Q: Which surface of the target does this nanobody cover? The target is a colicin E3-like ribonuclease domain-containing protein from Bacillota.

Target sequence: MEKSERNWREVPFKDYPVVEFLALHRTNHRWKKEWIHTDKKKRRYYHKDPLHGEVEVYDKNGYHIGVLTPQGDHHPTKGKVEGRTINI

Starting nanobody: QLQLVESGGGLVQAGGSLRLSCTASGSTNVMGWFRQGPGKEREFVASIVTSDGSTYYVDSVKGRFTISRDNAKNTLYLQMNSLKSEDTAVYYCAAFRETPYTVSLHWGKGTRVTVSS

Predicted starting complex, target first:
Amino acid sequence: MEKSERNWREVPFKDYPVVEFLALHRTNHRWKKEWIHTDKKKRRYYHKDPLHGEVEVYDKNGYHIGVLTPQGDHHPTKGKVEGRTINI
Amino acid sequence: QLQLVESGGGLVQAGGSLRLSCTASGSTNVMGWFRQGPGKEREFVASIVTSDGSTYYVDSVKGRFTISRDNAKNTLYLQMNSLKSEDTAVYYCAAFRETPYTVSLHWGKGTRVTVSS
Repeated sequence: MEKSERNWREVPFKDYPVVEFLALHRTNHRWKKEWIHTDKKKRRYYHKDPLHGEVEVYDKNGYHIGVLTPQGDHHPTKGKVEGRTINI
Repeated sequence: QLQLVESGGGLVQAGGSLRLSCTASGSTNVMGWFRQGPGKEREFVASIVTSDGSTYYVDSVKGRFTISRDNAKNTLYLQMNSLKSEDTAVYYCAAFRETPYTVSLHWGKGTRVTVSS
């Protein structure tokens, strides 16, 4: 399996492979202009990074835990940023 | 490391059926299938949430494909009915796994499905 060469910055977040696979749905919360998404059980929260087209991931309490590619792979160099949060 | 081993691919006539299997070596949060047809990007097919059994499908396979999981065997299935030539692809098992420090998607090696007219 290989990475897609799509320009992910231009792809709506709802159409990301990881969003489809995890069946994420939009919440009523935003990070800047990006809608925050979550799973059915609200275990994790996700939003698009519009600069790089990557996926920012937060725990159930809104604390940052990592970065994924649009396909959902572990990001090779970016990880958890201690103290970074979102409002949910 | 989480290992995913697919089986069940093969050659089948249009209108026929095929069942894919995928066994995981450890715990998972979501399992599912992607596929990549000739000259196409990999696309989502179906997924199932391990904890509650909820299922999700891409529109093009709804009503024809059924995803399921045997928790005791840690095995994922994809029942593919009413197969069409457009379903020809390499099918990849995928599993999403969470730890306290990271989340990531893991992939199998893929199993080939060829649907002939």

A: It covers a helix bearing target Pro17, Phe21 and Leu22, strand residues Val57 and Leu68, and loops carrying Arg43, Arg44, Gly72 and Asp73. All structures and binding outcomes here come from computation rather than measurement. Numbering is sequential along each chain, with no antibody scheme. Each mutant is built from, and compared with, the best nanobody so far, the incumbent.

Q: What does p.Ser47Met do?

A: Binder Ser47 rests against target Phe21 and hydrogen-bonds to its backbone. The mutant is expected to be a weaker binder. Methionine still touches Phe21 but loses the bond, and its bulk probably fits poorly here.

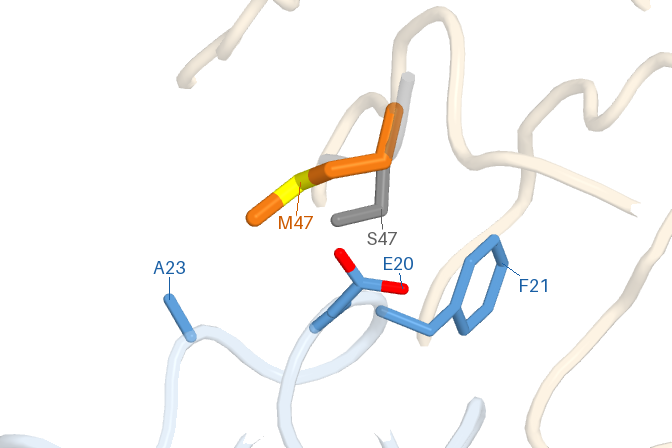
The change p.Ser47Met, with the old side chain gray, the new one orange, and target Glu20, Phe21 and Ala23 blue. Dashes in these pictures mark polar contacts in a single prediction; the description keeps to bonds found in a majority of the models.

Q: And p.Glu98Gln?

A: Binder Glu98 forms salt bridges with target Arg43 and Arg44 and lies against the latter. This mutant underperforms in silico. Glutamine only grazes the arginines, apparently giving up both charge pairing and packing with nothing in return.

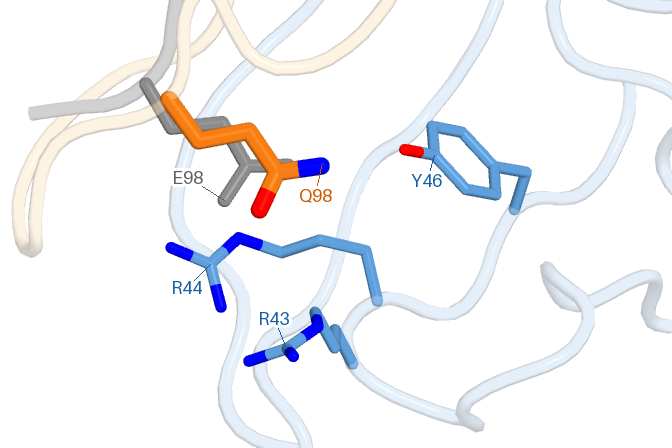
The change p.Glu98Gln beside target Arg43, Arg44 and Tyr46.

Q: What about p.Thr99His?

A: Binder Thr99 hardly reaches target Arg44. The change is predicted to be tolerated, but is not kept. His99 makes a backbone hydrogen bond with Arg44, while binder Glu98 loses its salt bridge there and nears the like-charged target Asp39, so the effects may cancel.

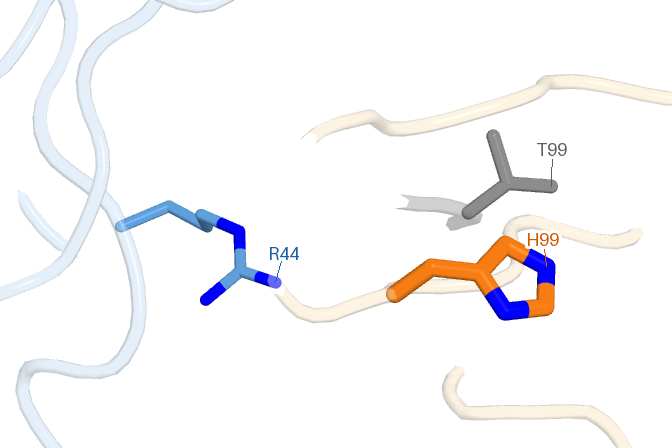
The change p.Thr99His beside target Arg44.

Q: How does p.Glu98Val fare?

A: It removes the glutamate paired with target Arg43 and Arg44. The mutant outperforms in silico and becomes the incumbent. Valine lies against Arg44, as binder Phe96 now does, and binder Asp52 gains salt bridges to target Lys41 and Arg43. Arginine has a hydrocarbon stem, so nonpolar packing may serve well while the charges pair elsewhere.

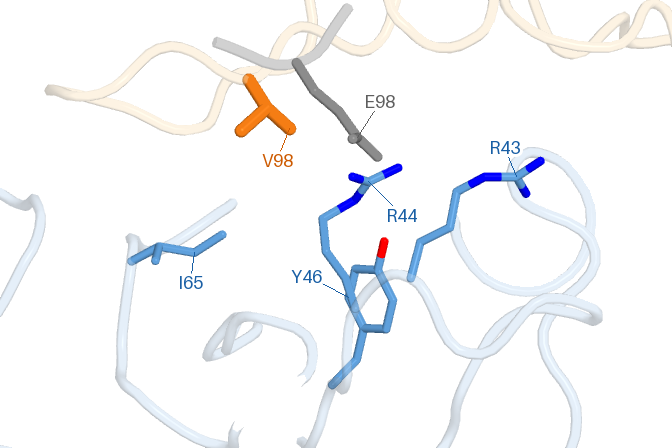
The change p.Glu98Val with target Arg43, Arg44, Tyr46 and Ile65.

Q: With Val98 in place, what does p.Leu105Pro do?

A: Binder Leu105 contacts target Phe21, Leu68 and Gly72. Proline is predicted to be damaging. The nanobody shifts, and residue 105 leaves Phe21 to lie along target Leu68 and Gly72 to His74. Losing hydrophobic cover on Phe21 is a plausible cost.

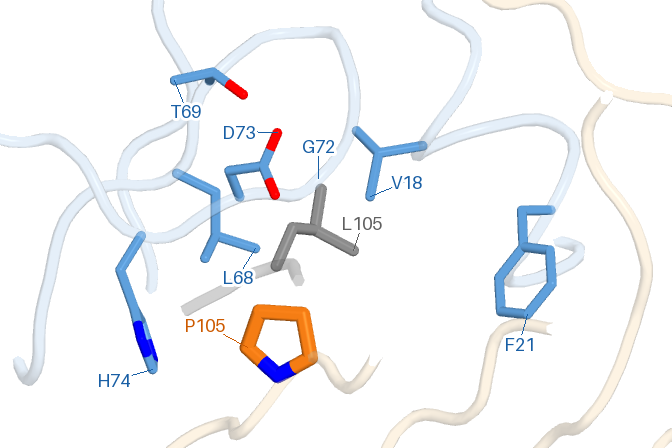
The change p.Leu105Pro with target Phe21, Leu68 and Gly72 to His74.

Q: And p.Tyr56Asn?

A: Binder Tyr56 leans on target Ala23. The change is predicted to be harmless, and the incumbent stays. Asparagine keeps that contact and hydrogen-bonds to the backbone of target Glu20, which may make up for the missing ring.

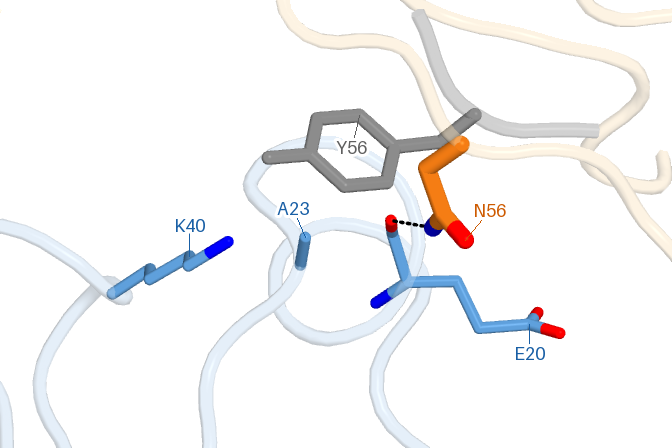
The change p.Tyr56Asn near target Glu20, Ala23 and Lys40.

Q: What happens with p.Phe96Leu?

A: Binder Phe96 spans target Phe21, Leu22, Arg44, Tyr46 and Leu68. A weaker binder is expected. Leucine retains only Leu22, suggesting that, as this incumbent sits, nothing compensates for the ring's other contacts.

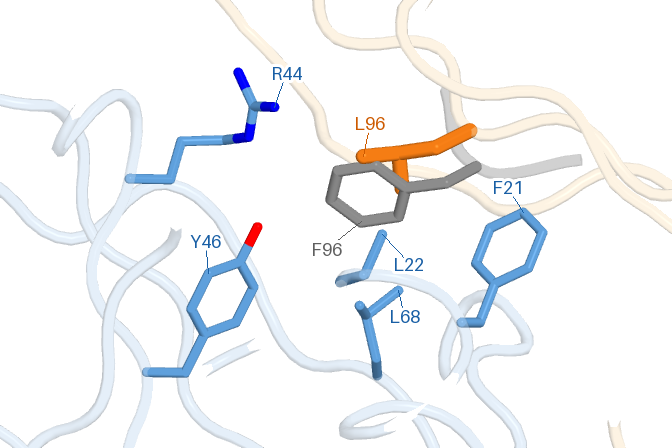
The change p.Phe96Leu among target Phe21, Leu22, Arg44, Tyr46 and Leu68.

Q: What about p.Phe96Arg/p.Leu105Ile?

A: Both original residues touch target Phe21 and Leu68, among others. The pair is predicted to be severely damaging, and no reliable binding arrangement emerges. A positive charge in a hydrophobic patch beside target Arg44 is a plausible cause, but neither change is tested alone.

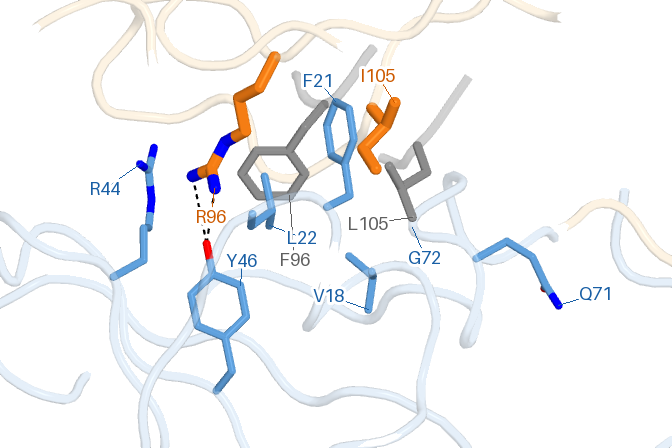
The changes p.Phe96Arg/p.Leu105Ile near target Phe21, Leu22, Arg44 and Gly72.

Q: And p.Thr102Ser?

A: Binder Thr102 just brushes target Ile65. The mutant performs about equally in silico and is set aside. Serine is just as peripheral, so the methyl group seems to matter little.

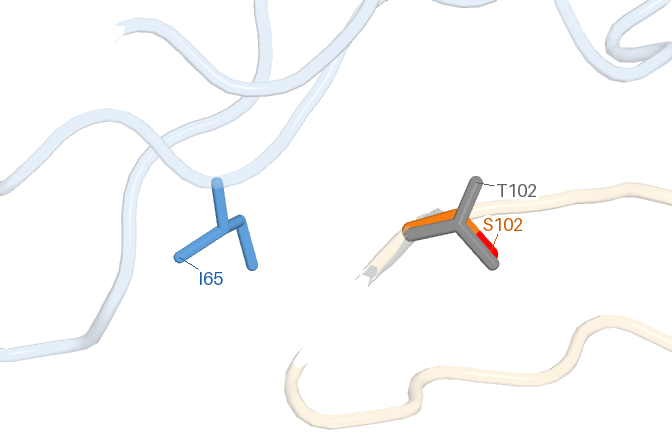
The change p.Thr102Ser beside target Ile65.

Q: How does p.Gly32Arg/p.Ala94Gly fare?

A: Binder Gly32 is at the edge of contact with target Phe21, and binder Ala94 sits against it. This is expected to be a far weaker binder, and it cannot be placed on the target with confidence. Arginine may crowd Phe21 while glycine removes support, though their shares cannot be separated.

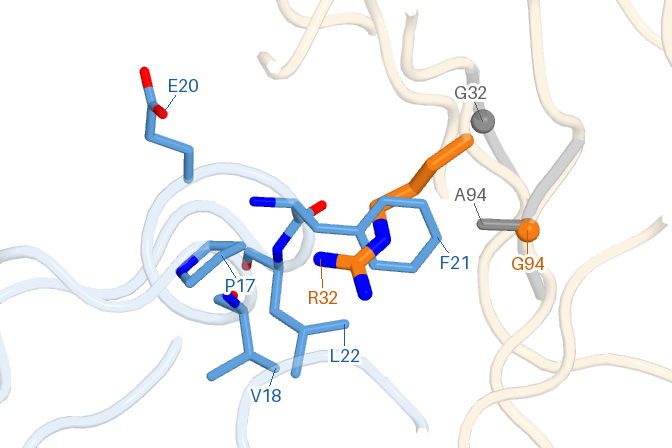
The changes p.Gly32Arg/p.Ala94Gly, overlaid on the incumbent's pose, near target Pro17, Phe21 and Leu22.

Q: What does p.Val103Ser/p.Ser104Gly do?

A: Binder Val103 covers target Val57, Ile65, Gly66 and Leu68, while binder Ser104 skims Leu68. Together the changes are predicted to be advantageous, and both join Val98 in the incumbent. The new residues make little contact themselves, but the nanobody resettles. Binder Arg42 and Thr99 gain backbone hydrogen bonds with target Gln71 and Arg44 respectively, and binder Asp52 switches to target Lys40. A less bulky, more flexible loop may allow this, but neither change can be credited alone.

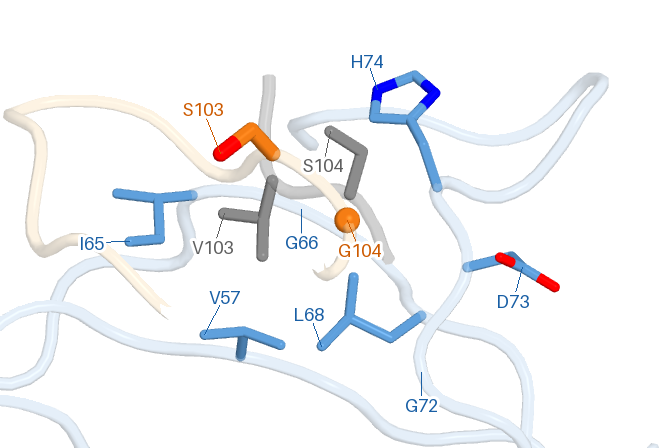
The changes p.Val103Ser/p.Ser104Gly with target Val57, Ile65, Leu68 and His74.

Q: On that background, what about p.Leu105Thr?

A: Binder Leu105 touches target Phe21 and Gly72, with a main-chain hydrogen bond to the latter. The mutant underperforms by a wide margin in silico. Threonine keeps these contacts and adds another bond to Gly72, although backbone bonds to target Gln71 and Arg44 disappear elsewhere. The contacts hardly explain so large a drop; a hydroxyl may be costly to bury beside Phe21.

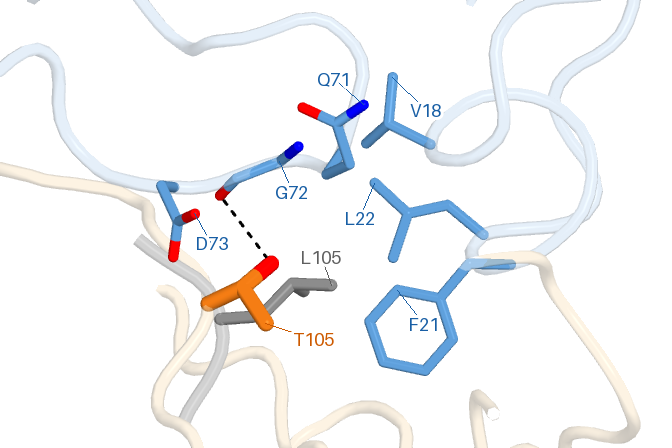
The change p.Leu105Thr near target Val18, Phe21 and Gly72.

Q: And p.Ala95Leu?

A: Binder Ala95 scarcely meets target Phe21. Leucine is predicted to be tolerated, but is not adopted. It engages Phe21 no further, so the side chain probably points away from the interface.

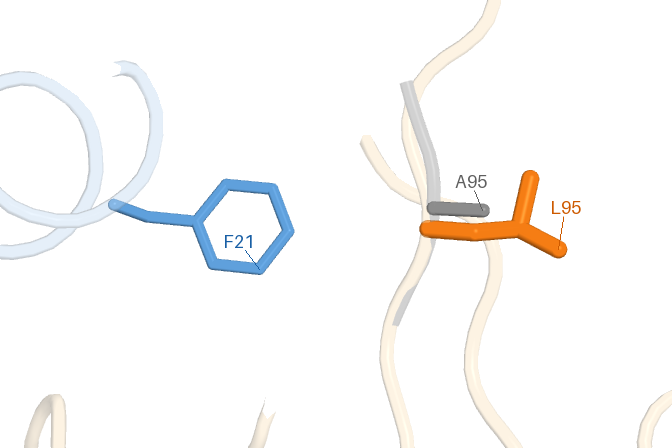
The change p.Ala95Leu beside target Phe21.

Q: What happens with p.Leu105Val?

A: Again the leucine against target Phe21 and Gly72 is replaced. The change is predicted to be harmless, and Leu105 stays. Valine preserves both contacts and the main-chain bond. Since it has nearly threonine's shape, polarity is the likelier reason for threonine's penalty.

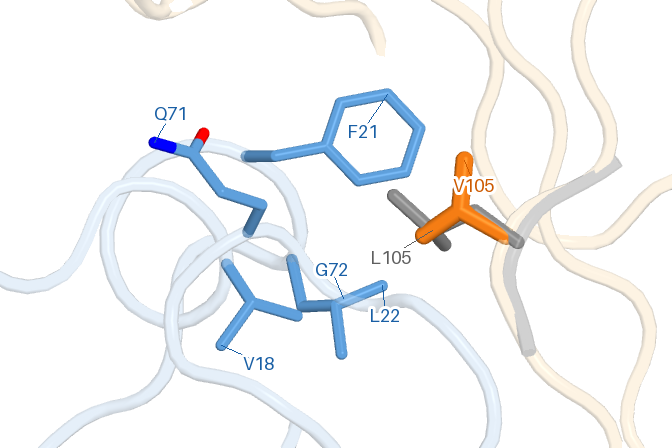
The change p.Leu105Val near target Val18, Phe21 and Gly72.

Q: How does p.Ser47Met fare on the present incumbent?

A: Binder Ser47 still touches target Phe21 and bonds to its backbone. Here methionine is predicted to be very harmful, leaving no dependable model of the complex. The resettled interface may have even less room for a long side chain.

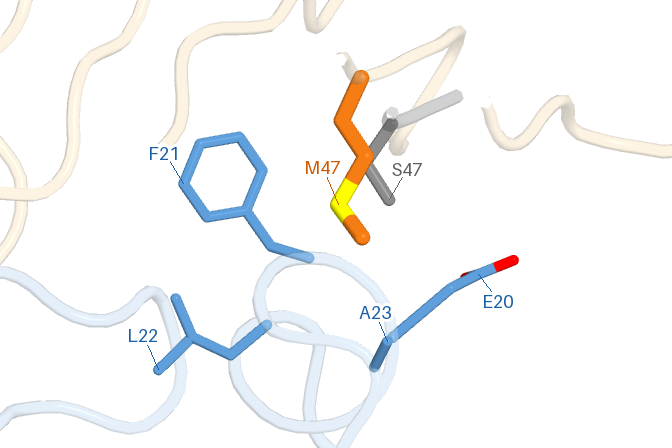
The change p.Ser47Met with target Glu20 to Ala23.

Q: And p.Ala95Gly/p.Tyr101Phe?

A: Binder Ala95 grazes target Phe21, and binder Tyr101 makes a backbone hydrogen bond with target Arg44. Binding is expected to be similar, and neither change is kept. Gly95 remains marginal and Phe101 only brushes Arg44, suggesting that this bond is dispensable.

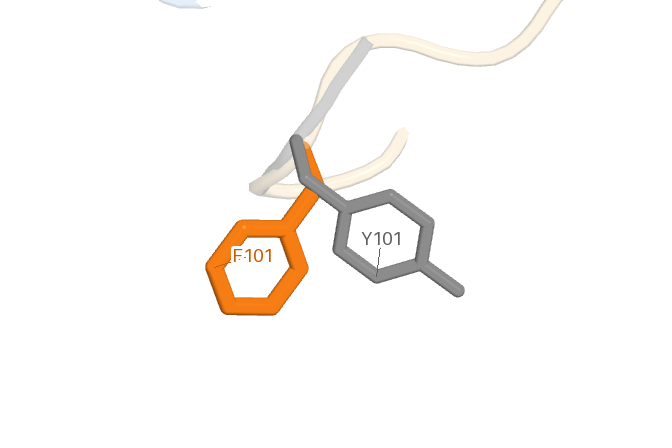
The change p.Tyr101Phe, with no target residue near enough to draw.

Q: What does p.Ser47Gly do?

A: It removes the side chain that bonds to target Phe21. The mutant holds level in silico, so Ser47 remains. Glycine makes no lasting contact, but binder Tyr56 takes over both packing and hydrogen bonding at Phe21. Small size therefore seems more important here than the hydroxyl.

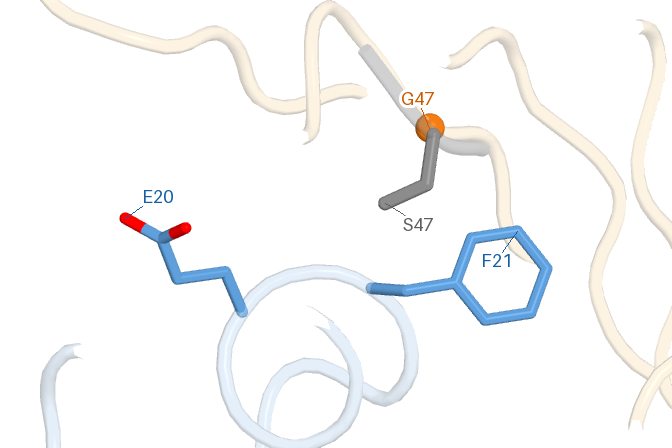
The change p.Ser47Gly beside target Glu20 and Phe21.

Q: What about p.Phe96Val?

A: Binder Phe96 now contacts just target Leu22 and Arg44. This mutant is expected to be a stronger binder and becomes the incumbent. Valine keeps Leu22, while binder Glu41 and Tyr56 gain hydrogen bonds to target Trp8 and Lys40 respectively, and some other contacts lapse. The ring has fewer partners than when leucine replaces it in the earlier pose, so it may be cheaper to lose, though valine's shape could also matter.

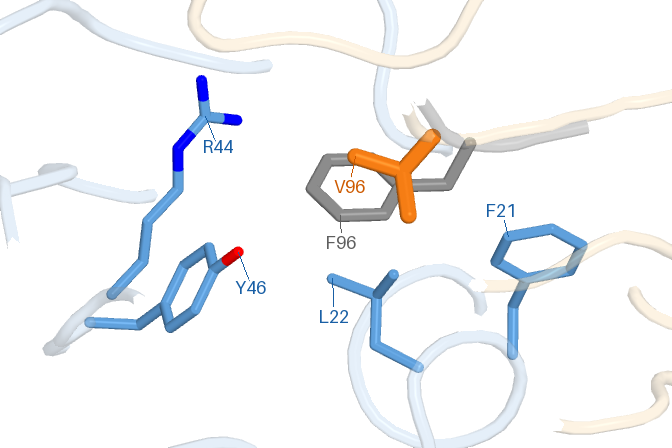
The change p.Phe96Val among target Phe21, Leu22, Arg44 and Tyr46.

Q: And p.Val98Asp/p.Gly104Asn?

A: Binder Val98 lies against target Arg43 and Arg44, and binder Gly104 makes a backbone hydrogen bond with target His74. The pair is predicted to be harmful. Aspartate forms a salt bridge with Arg43 and asparagine bonds to His74, but packing on the arginines is lost, as is binder Glu41's hold on target Trp8. The new polar contacts may not repay those losses, and either change could be responsible.

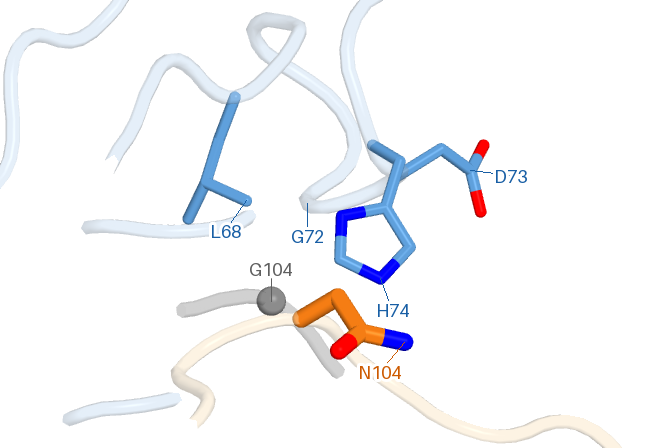
The change p.Gly104Asn near target Leu68 and Gly72 to His74.

Q: Which design ranks best overall?

A: The one carrying p.Phe96Val/p.Glu98Val/p.Val103Ser/p.Ser104Gly. It far outperforms the starting nanobody in silico, and its interface is predicted with confidence.

Its sequence: QLQLVESGGGLVQAGGSLRLSCTASGSTNVMGWFRQGPGKEREFVASIVTSDGSTYYVDSVKGRFTISRDNAKNTLYLQMNSLKSEDTAVYYCAAVRVTPYTSGLHWGKGTRVTVSS

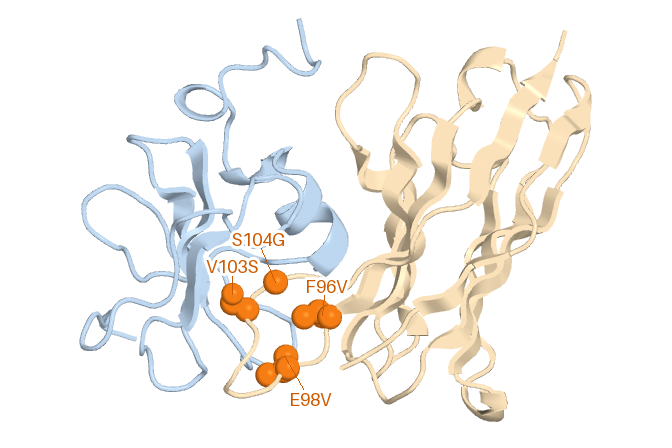
The whole complex, with the target pale blue, the binder pale orange and side chains that differ from the start as orange spheres.

Q: What does this target want from a binder?

A: The predictions favor a hydrophobic cradle around target Phe21, formed by binder Val30, Phe34, Phe44, Ala94 and Leu105. Binder position 105 suits nonpolar leucine or valine, and position 47 should stay small. Valine at 96 meets target Leu22, a choice supported only in the final loop setting, and valine at 98 lies against target Arg43 and Arg44.

Binder Ser103 and Gly104 are favored as a pair, in a loop whose backbone bonds to target Arg44, Gly72 and His74. Polar contacts complete the site: binder Asp52, Ser54 and Tyr56 meet target Lys40, binder Glu41 meets target Trp8 and Gln71, and binder Trp107 meets target Asp73. Binder positions 56, 95, 99, 101 and 102 accept the changes tried.

The predictions disfavor methionine at 47, proline or threonine at 105, glutamine at 98, and the paired changes that bring arginine near target Phe21. An added hydrogen bond or salt bridge is no assurance of better predicted binding, especially when it costs nonpolar packing.